The target was HPr kinase from Alphaproteobacteria.

Target sequence: MNEFQANGGSNGSHNGGAGNGADGGDGALRRELQIVNKRGLHARASAKFVMLAETFEADITVSRCGETVGGTSIMGLMMLAAAPGTSIEIAASGPQAQEAMEALSALVADRFGEGE

Starting antibody Fv, with the heavy and light chains each numbered sequentially: VH: EVKLHQSGAELVNPGASVKISCKAPGYTSKNKYIEWVKQRPGHGLEWIGEIDLEDGETNYNEKFKDKATFTADTSSNTAYMQLSSLTSDDSAVYYCAKRPLDYWGQGTTVTVSS VL: DIELTQSPSSMYASLGERVTITCKASQDVSLFLNWFQQKPGKSPKTLIYHLRILQDGVPSRFSGSGSGQDYSLIISSLEFEDMGIYYCLQYEQPPYTFGGGTKLELK

Backbone model:
Amino acid sequence: MNEFQANGGSNGSHNGGAGNGADGGDGALRRELQIVNKRGLHARASAKFVMLAETFEADITVSRCGETVGGTSIMGLMMLAAAPGTSIEIAASGPQAQEAMEALSALVADRFGEGE
Amino acid sequence: EVKLHQSGAELVNPGASVKISCKAPGYTSKNKYIEWVKQRPGHGLEWIGEIDLEDGETNYNEKFKDKATFTADTSSNTAYMQLSSLTSDDSAVYYCAKRPLDYWGQGTTVTVSS
Amino acid sequence: DIELTQSPSSMYASLGERVTITCKASQDVSLFLNWFQQKPGKSPKTLIYHLRILQDGVPSRFSGSGSGQDYSLIISSLEFEDMGIYYCLQYEQPPYTFGGGTKLELK
Repeated sequence: MNEFQANGGSNGSHNGGAGNGADGGDGALRRELQIVNKRGLHARASAKFVMLAETFEADITVSRCGETVGGTSIMGLMMLAAAPGTSIEIAASGPQAQEAMEALSALVADRFGEGE
Repeated sequence: EVKLHQSGAELVNPGASVKISCKAPGYTSKNKYIEWVKQRPGHGLEWIGEIDLEDGETNYNEKFKDKATFTADTSSNTAYMQLSSLTSDDSAVYYCAKRPLDYWGQGTTVTVSS
Repeated sequence: DIELTQSPSSMYASLGERVTITCKASQDVSLFLNWFQQKPGKSPKTLIYHLRILQDGVPSRFSGSGSGQDYSLIISSLEFEDMGIYYCLQYEQPPYTFGGGTKLELK
């Protein structure tokens, strides 16, 4: 279900904390990440994402196919239905936005620690 | 600057209870988990559990479930840990820390004596 | 429970030496590993969190690495202030568990 909204990955530029105005100091960081683990953004992967996201003083959102969910909602992340080979956009704002982005990018690239 | 400040040392009798506080001013994150850790010489460091300062949600290490009780005062950003039915095995330094144990309190020494 | 085994349990090193302390986990803990330093009578001080992220105020001579079950704390050039006991912690899954510690002393 990864392509029913073709512009989902680019939707995160619509004021989720990004833009020219101040919205948490240095503005929202945005990054598109490809899902590379075999099971995609399923329950266990979503739980690890949330655990990591919750540790930062940052507001995290995740978008796919025009849907945006909170980065600290396991159920929300699962409902994005991000399968292998699809992409998600992570947006981070707040005092630890850069640290959060780096950690979450590393988790996704590490296949959520699943080996496959 | 994140600083965790714990209540002072306690000298208590066996069978009593003690309540340790951990104040975490200056944090505004949505997920304000406070971790509790026990340190005894010869037994290393042990995770007791955690509490969310925002909604009071708790997670306990099963080993400590019947020993420790966490509460929180959201308005003052203060977490509490009560240790009950104290024995000599409870004599230790107890720390609070911000999740994921990236900032630590100064520690609270609990000494259980007869 | 995930067991963390640190090695060595103690060591001596000279100023300027590269020091490596290892932490072996009983299973893969991914990015969910921290390193702490503790000096006598003091609380632990976090050096590295989330495997590789350097805590504020920690010198760049400290770094973390690892994957799978094998993790390392590296001090690129030992300084006098680096003496103390070093611990690893996993928080990939509860209960969170600590390594047994590595005491680092100046030769």

All structures and effects on binding described here were predicted by computer rather than measured.

The first mutant, heavy Y27F with light Y91A, left predicted binding about the same, and the starting design remained the parent sequence. Heavy position 27, in CDR-H1, had no stable contact with the target as either residue. Light Y91, in CDR-L3, had rested against target M51, which alanine only grazed. Elsewhere, heavy N31 gained a backbone hydrogen bond with target E54, while light F32 lost its contacts with target K48 and L107. These gains and losses may have cancelled.

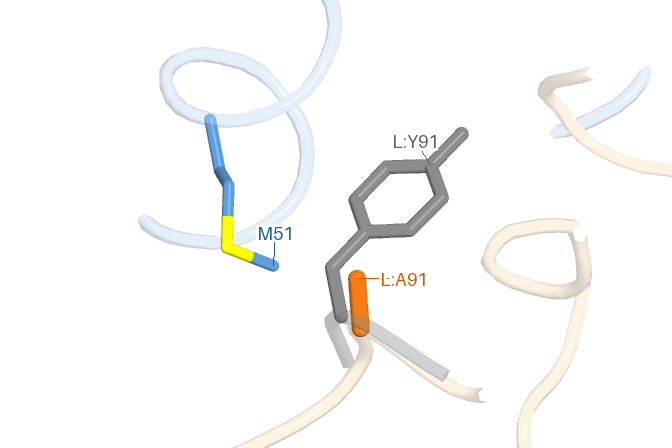
Light Y91A beside target M51, with the old side chain in gray, the new one in orange and target residues in blue. Here and below, any dashes link polar atoms that lie close in one sampled model; only those that persist from model to model count as bonds in the text.

Light L31F/F32L made predicted binding far weaker and was discarded. In the parent sequence, these CDR-L1 neighbors covered a largely nonpolar helical surface, L31 lying against target A106 and L107, and F32 against target K48, M51 and L107. The mutant could not be placed reliably on the target. Since the swap preserved the loop's composition, the position of each shape probably mattered more than overall hydrophobicity.

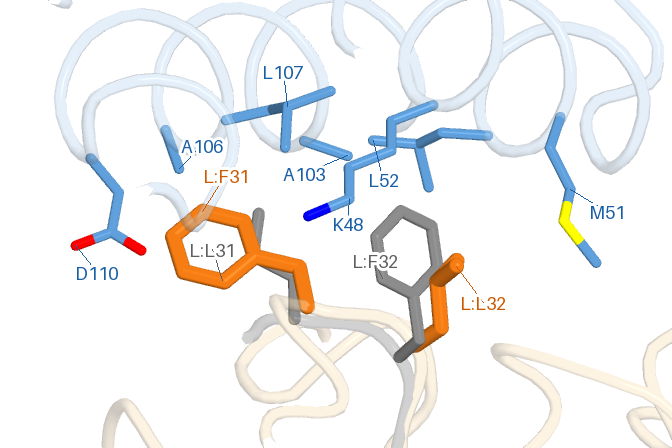
Light L31F/F32L with target K48, M51, L52, A106, L107 and nearby residues.

With heavy L101F and light L31V, predicted binding was stronger, and this mutant became the parent sequence. Heavy position 101, in CDR-H3, made no lasting target contact before or after. Light V31 kept the contact with target A106 and exchanged target L107 for L52, while light I53 gained a contact with target E99. The shorter valine may have let the light chain settle more snugly, although an indirect contribution from heavy F101 could not be excluded.

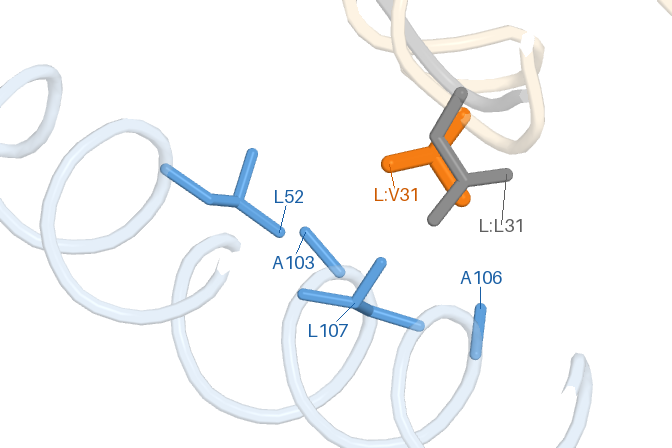
Light L31V with target L52, A103, A106 and L107.

Predicted binding was much weaker for light S30E/F32Y, so the parent sequence was kept. Light S30 had formed a hydrogen bond with target D110, and light F32 now lay against target K48, M51, L52 and L107. No dependable model of the complex emerged. Glutamate would bring a negative charge toward D110, and tyrosine would add a polar hydroxyl to a mostly hydrophobic contact. Either could have been responsible.

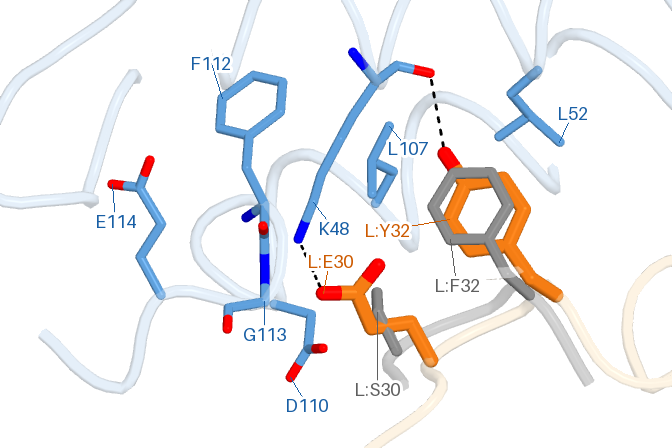
Light S30E/F32Y with target K48, L52, L107, D110 and nearby residues.

The single change heavy P100L gave far weaker predicted binding and was rejected. This CDR-H3 proline had sat against target T55, whereas the leucine mutant had no well-defined binding position. Proline is compact and restricts the backbone, so leucine may have loosened the loop or been too large for the space.

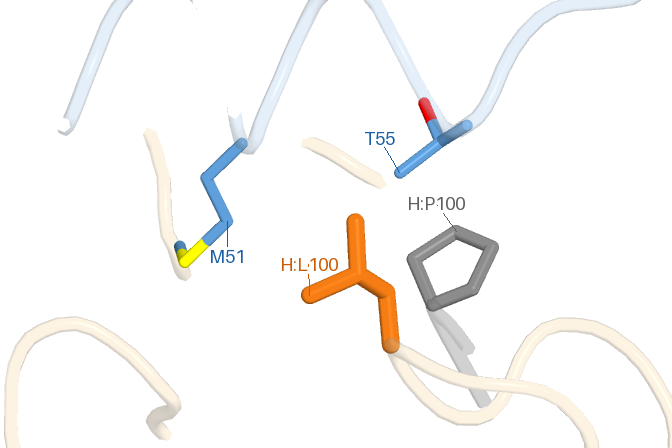
Heavy P100L near target M51 and T55.

Light F32Y/I53N was predicted to bind much more weakly and was dropped. Light I53, in CDR-L2, had contacted target F56 and E99, and light F32 had covered the patch around target L52. The mutant's placement was too uncertain to assign new contacts. Both changes added polarity where nonpolar side chains had met the target, which plausibly made burial more costly.

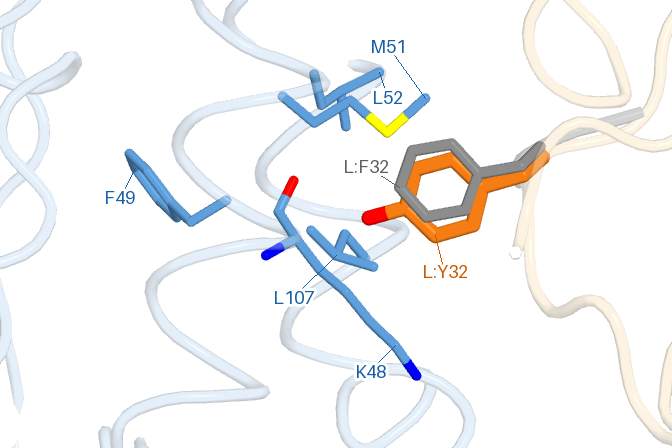
Light F32Y, with the mutant laid onto the parent sequence's pose, among target K48, F49, M51, L52 and L107.

For light F32E/Y49F/Y91F, predicted binding was again far weaker, and the parent sequence stood. Light Y49, a framework residue, had only brushed target F56, Q96 and E99, while light Y91 had contacted target M51. No reliable complex was obtained. Replacing the F32 ring with a charge beside target M51, L52 and L107 was chemically the most drastic change, but its effect was not separated from the removal of the two hydroxyls.

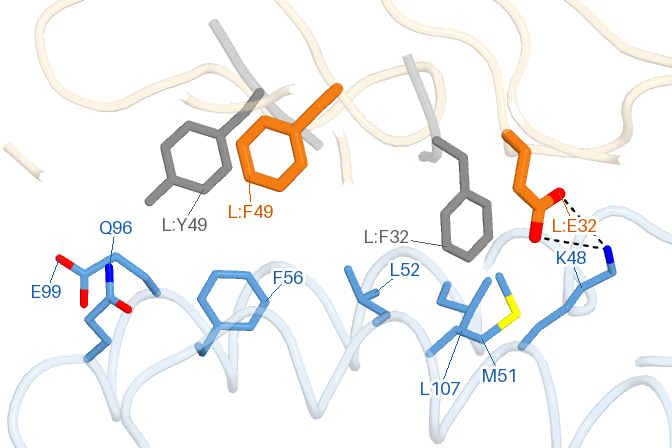
Light F32E/Y49F with target K48, M51, L52, F56, Q96, E99 and L107.

Light F32Y/Y49S/H50L led to much weaker predicted binding and was set aside. Light H50, in CDR-L2, had nestled against target L52, T55 and F56 and formed a hydrogen bond with T55. A leucine side chain could not supply that bond, serine removed the ring at light position 49, and tyrosine altered the F32 contact. With no trustworthy pose for the mutant, the loss could not be traced to one change.

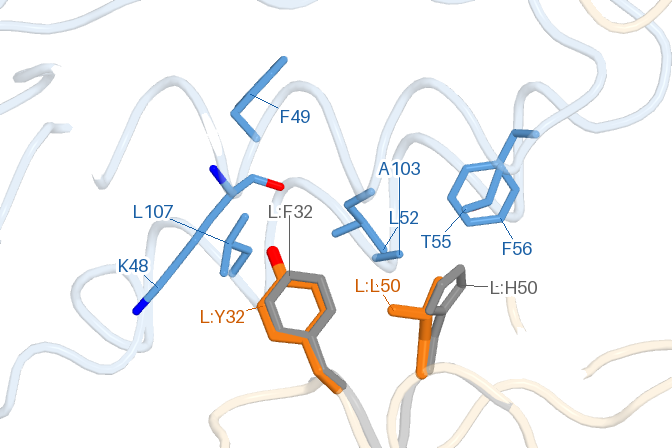
Light F32Y/H50L, with the mutant laid onto the parent sequence's pose, near target K48, L52, T55, F56 and L107.

Light I53L strengthened predicted binding and was carried into the parent sequence. Leucine kept the contacts with target F56 and E99 and also reached target E102, while heavy T28 came to rest against target E57. Leucine is as large as isoleucine but branches farther from the backbone, which may have fitted better between the phenylalanine ring and the nonpolar stems of the glutamates.

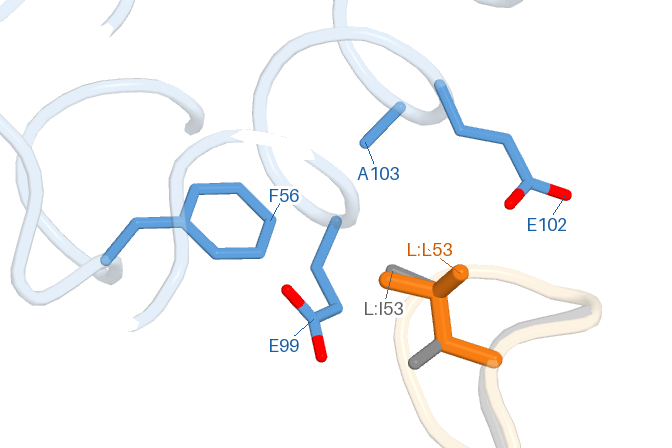
Light I53L with target F56, E99, E102 and A103.

Stronger predicted binding followed from light D28N/R52L, and both changes were retained. Light D28, in CDR-L1, had held a negative charge close to target D110. The neutral asparagine instead lay against target G113 and formed a hydrogen bond with its backbone. In CDR-L2, light R52 had only skimmed target A106, and leucine made similarly faint contact with target E102 and A106. Relief of charge repulsion was a plausible explanation, although D28N was not tested alone.

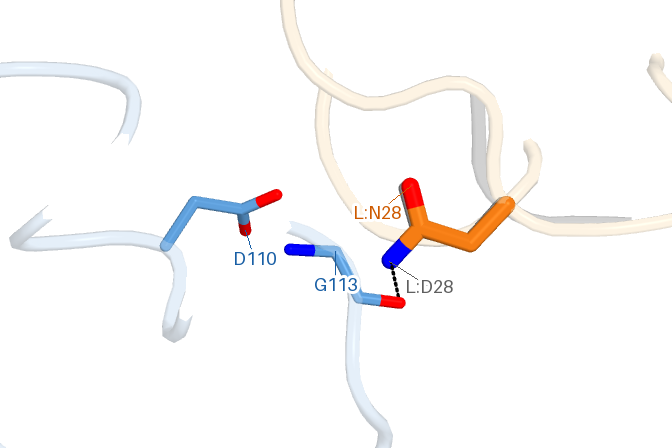
Light D28N with target D110 and G113.

Light Y49E/L52P greatly weakened predicted binding and was not kept. Light Y49 had been in marginal contact with target F56, Q96 and E99, as had light L52 with target E102 and A106. Neither replacement touched the target consistently. Such faint contacts hardly explained so large a loss. Glutamate may have been repelled by target E99, or proline may have distorted the loop carrying light H50 and L53.

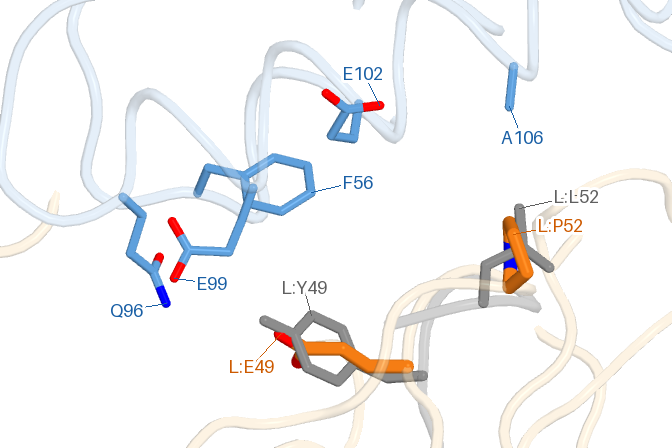
Light Y49E/L52P with target F56, Q96, E99, E102 and A106.

Predicted binding was essentially unchanged by light E92D, and the parent sequence stayed as it was. The CDR-L3 glutamate had formed salt bridges with target R44 and K48, whereas the shorter aspartate paired only with K48. An acidic partner for K48 appeared to be sufficient here.

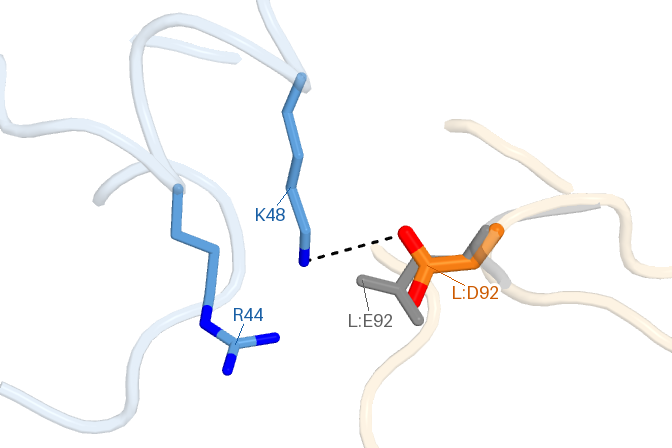
Light E92D with target R44 and K48.

Heavy Y33Q made little difference to predicted binding and was not adopted at this point. Neither tyrosine nor glutamine at this CDR-H1 position made stable contact with the target, consistent with the tolerance for quite different side chains.

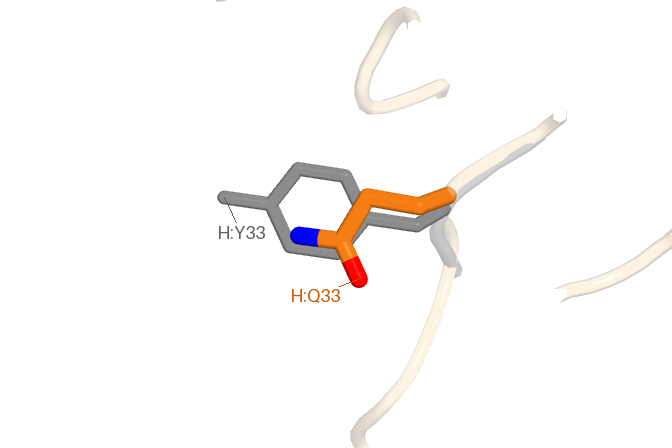
Heavy Y33Q, with no target residue close enough to be drawn.

With light Y91N, predicted binding was weaker, so the tyrosine remained. Both residues made only glancing contact with target M51, but light E92 lost its salt bridge with target R44. That loss was an incomplete explanation, because E92D had given up the same bridge without penalty. Nor did the ring seem essential, since alanine had been tolerated in an earlier background. The polar amide may have unsettled CDR-L3, but the contacts did not establish this.

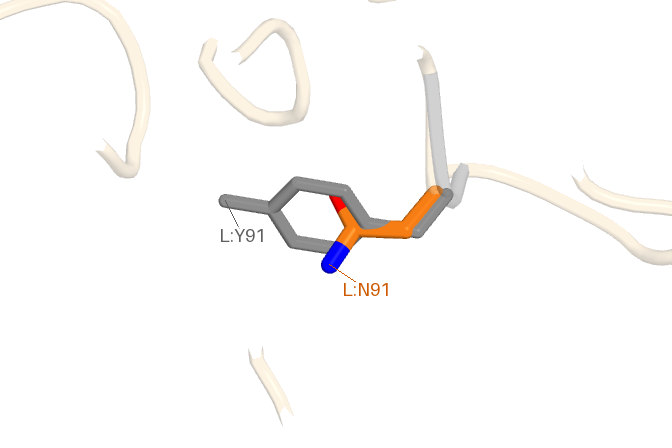
Light Y91N, with the parent sequence laid onto the mutant's pose and no target residue close enough to be drawn.

Heavy Y33Q/R99Y with light E92D produced stronger predicted binding and became the parent sequence. Heavy R99, in CDR-H3, had formed a salt bridge with target E54 in the starting design, but by now simply leaned against target T55. Tyrosine covered both T55 and M51. Heavy Q33 lightly touched target M51, light F32 lost its contact with that residue, and light D92 paired with target K48 but not R44. Since Y33Q and E92D had each been neutral alone, the new ring against methionine was the likeliest source of the gain, though the changes may have cooperated.

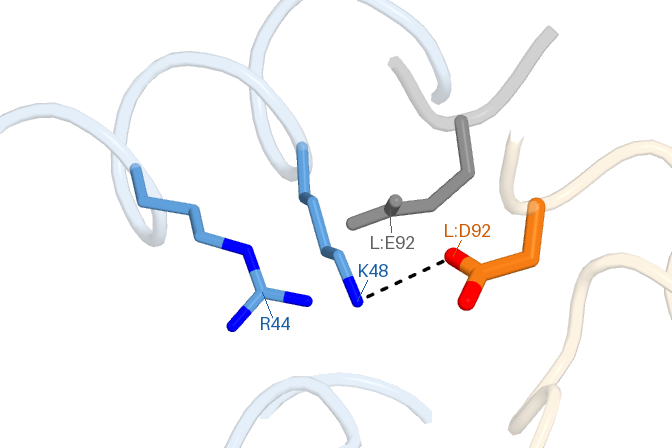
Light E92D with target R44 and K48.

Combining heavy Y99F with light F32Y made predicted binding far weaker, and neither change was kept. Heavy F99 lay against target R44 and K48 instead of M51 and T55. Light Y32 formed a hydrogen bond with the backbone of target K48 and still contacted that residue, but traded target L52 for L107. The altered contacts suggested that the antibody had shifted to a less favorable position. Every mutant containing F32Y had fared poorly, although each also carried other changes.

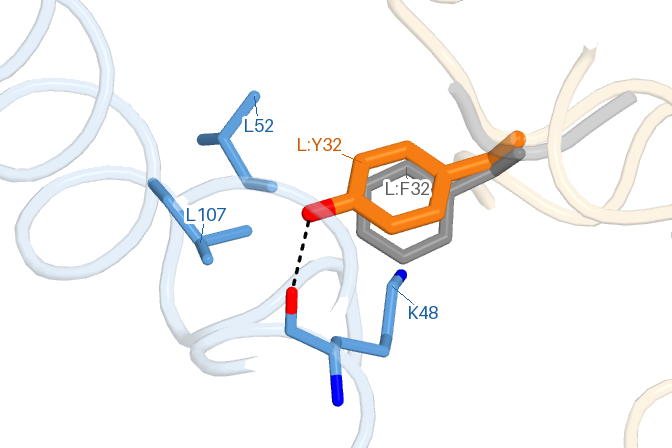
Light F32Y, with the parent sequence laid onto the mutant's pose, near target K48, L52 and L107.

The best design overall carried heavy Y33Q/R99Y/L101F and light D28N/L31V/R52L/I53L/E92D. Its interface was modelled with confidence, and its predicted binding was far stronger than that of the starting design.

Final sequence: VH: EVKLHQSGAELVNPGASVKISCKAPGYTSKNKQIEWVKQRPGHGLEWIGEIDLEDGETNYNEKFKDKATFTADTSSNTAYMQLSSLTSDDSAVYYCAKYPFDYWGQGTTVTVSS VL: DIELTQSPSSMYASLGERVTITCKASQNVSVFLNWFQQKPGKSPKTLIYHLLLLQDGVPSRFSGSGSGQDYSLIISSLEFEDMGIYYCLQYDQPPYTFGGGTKLELK

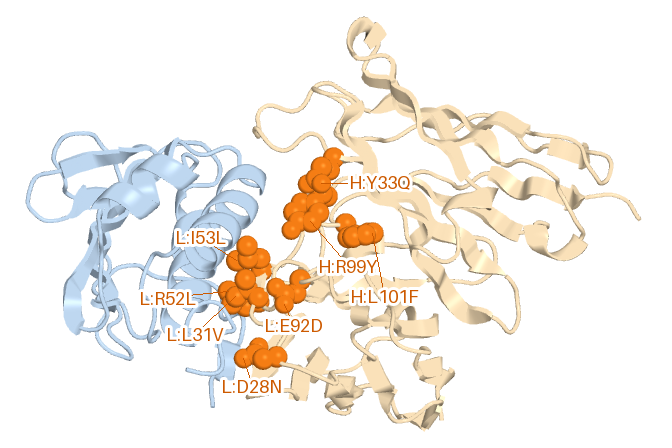
The final complex, with the target in pale blue, the antibody in pale orange and the side chains that differ from the start as orange spheres.

For this target, the predictions favored closely fitted, largely nonpolar side chains over the surface formed by target M51, L52, T55, F56, A106 and L107. The light chain supplied a small valine at 31, a phenylalanine at 32, a histidine at 50 that also bonded to target T55, and a leucine at 53. The heavy chain supplied a tyrosine at 99 over target M51 and T55, and a compact proline at 100.

Around this center, the predictions favored complementary polar groups: neutral hydrogen-bonding residues at light 28 and 30 near target D110, and an acidic residue at light 92 facing target K48. Heavy residues 28 to 31 held the edge at target E54 to E57, partly through backbone hydrogen bonds, but were never varied. The clearest changes to avoid were leucine at heavy 100 and asparagine at light 91. On the less direct evidence of combined changes, the predictions also disfavored replacing light F32 or H50, making light 53 polar, putting proline at light 52, and placing negative charges near target D110 or E99.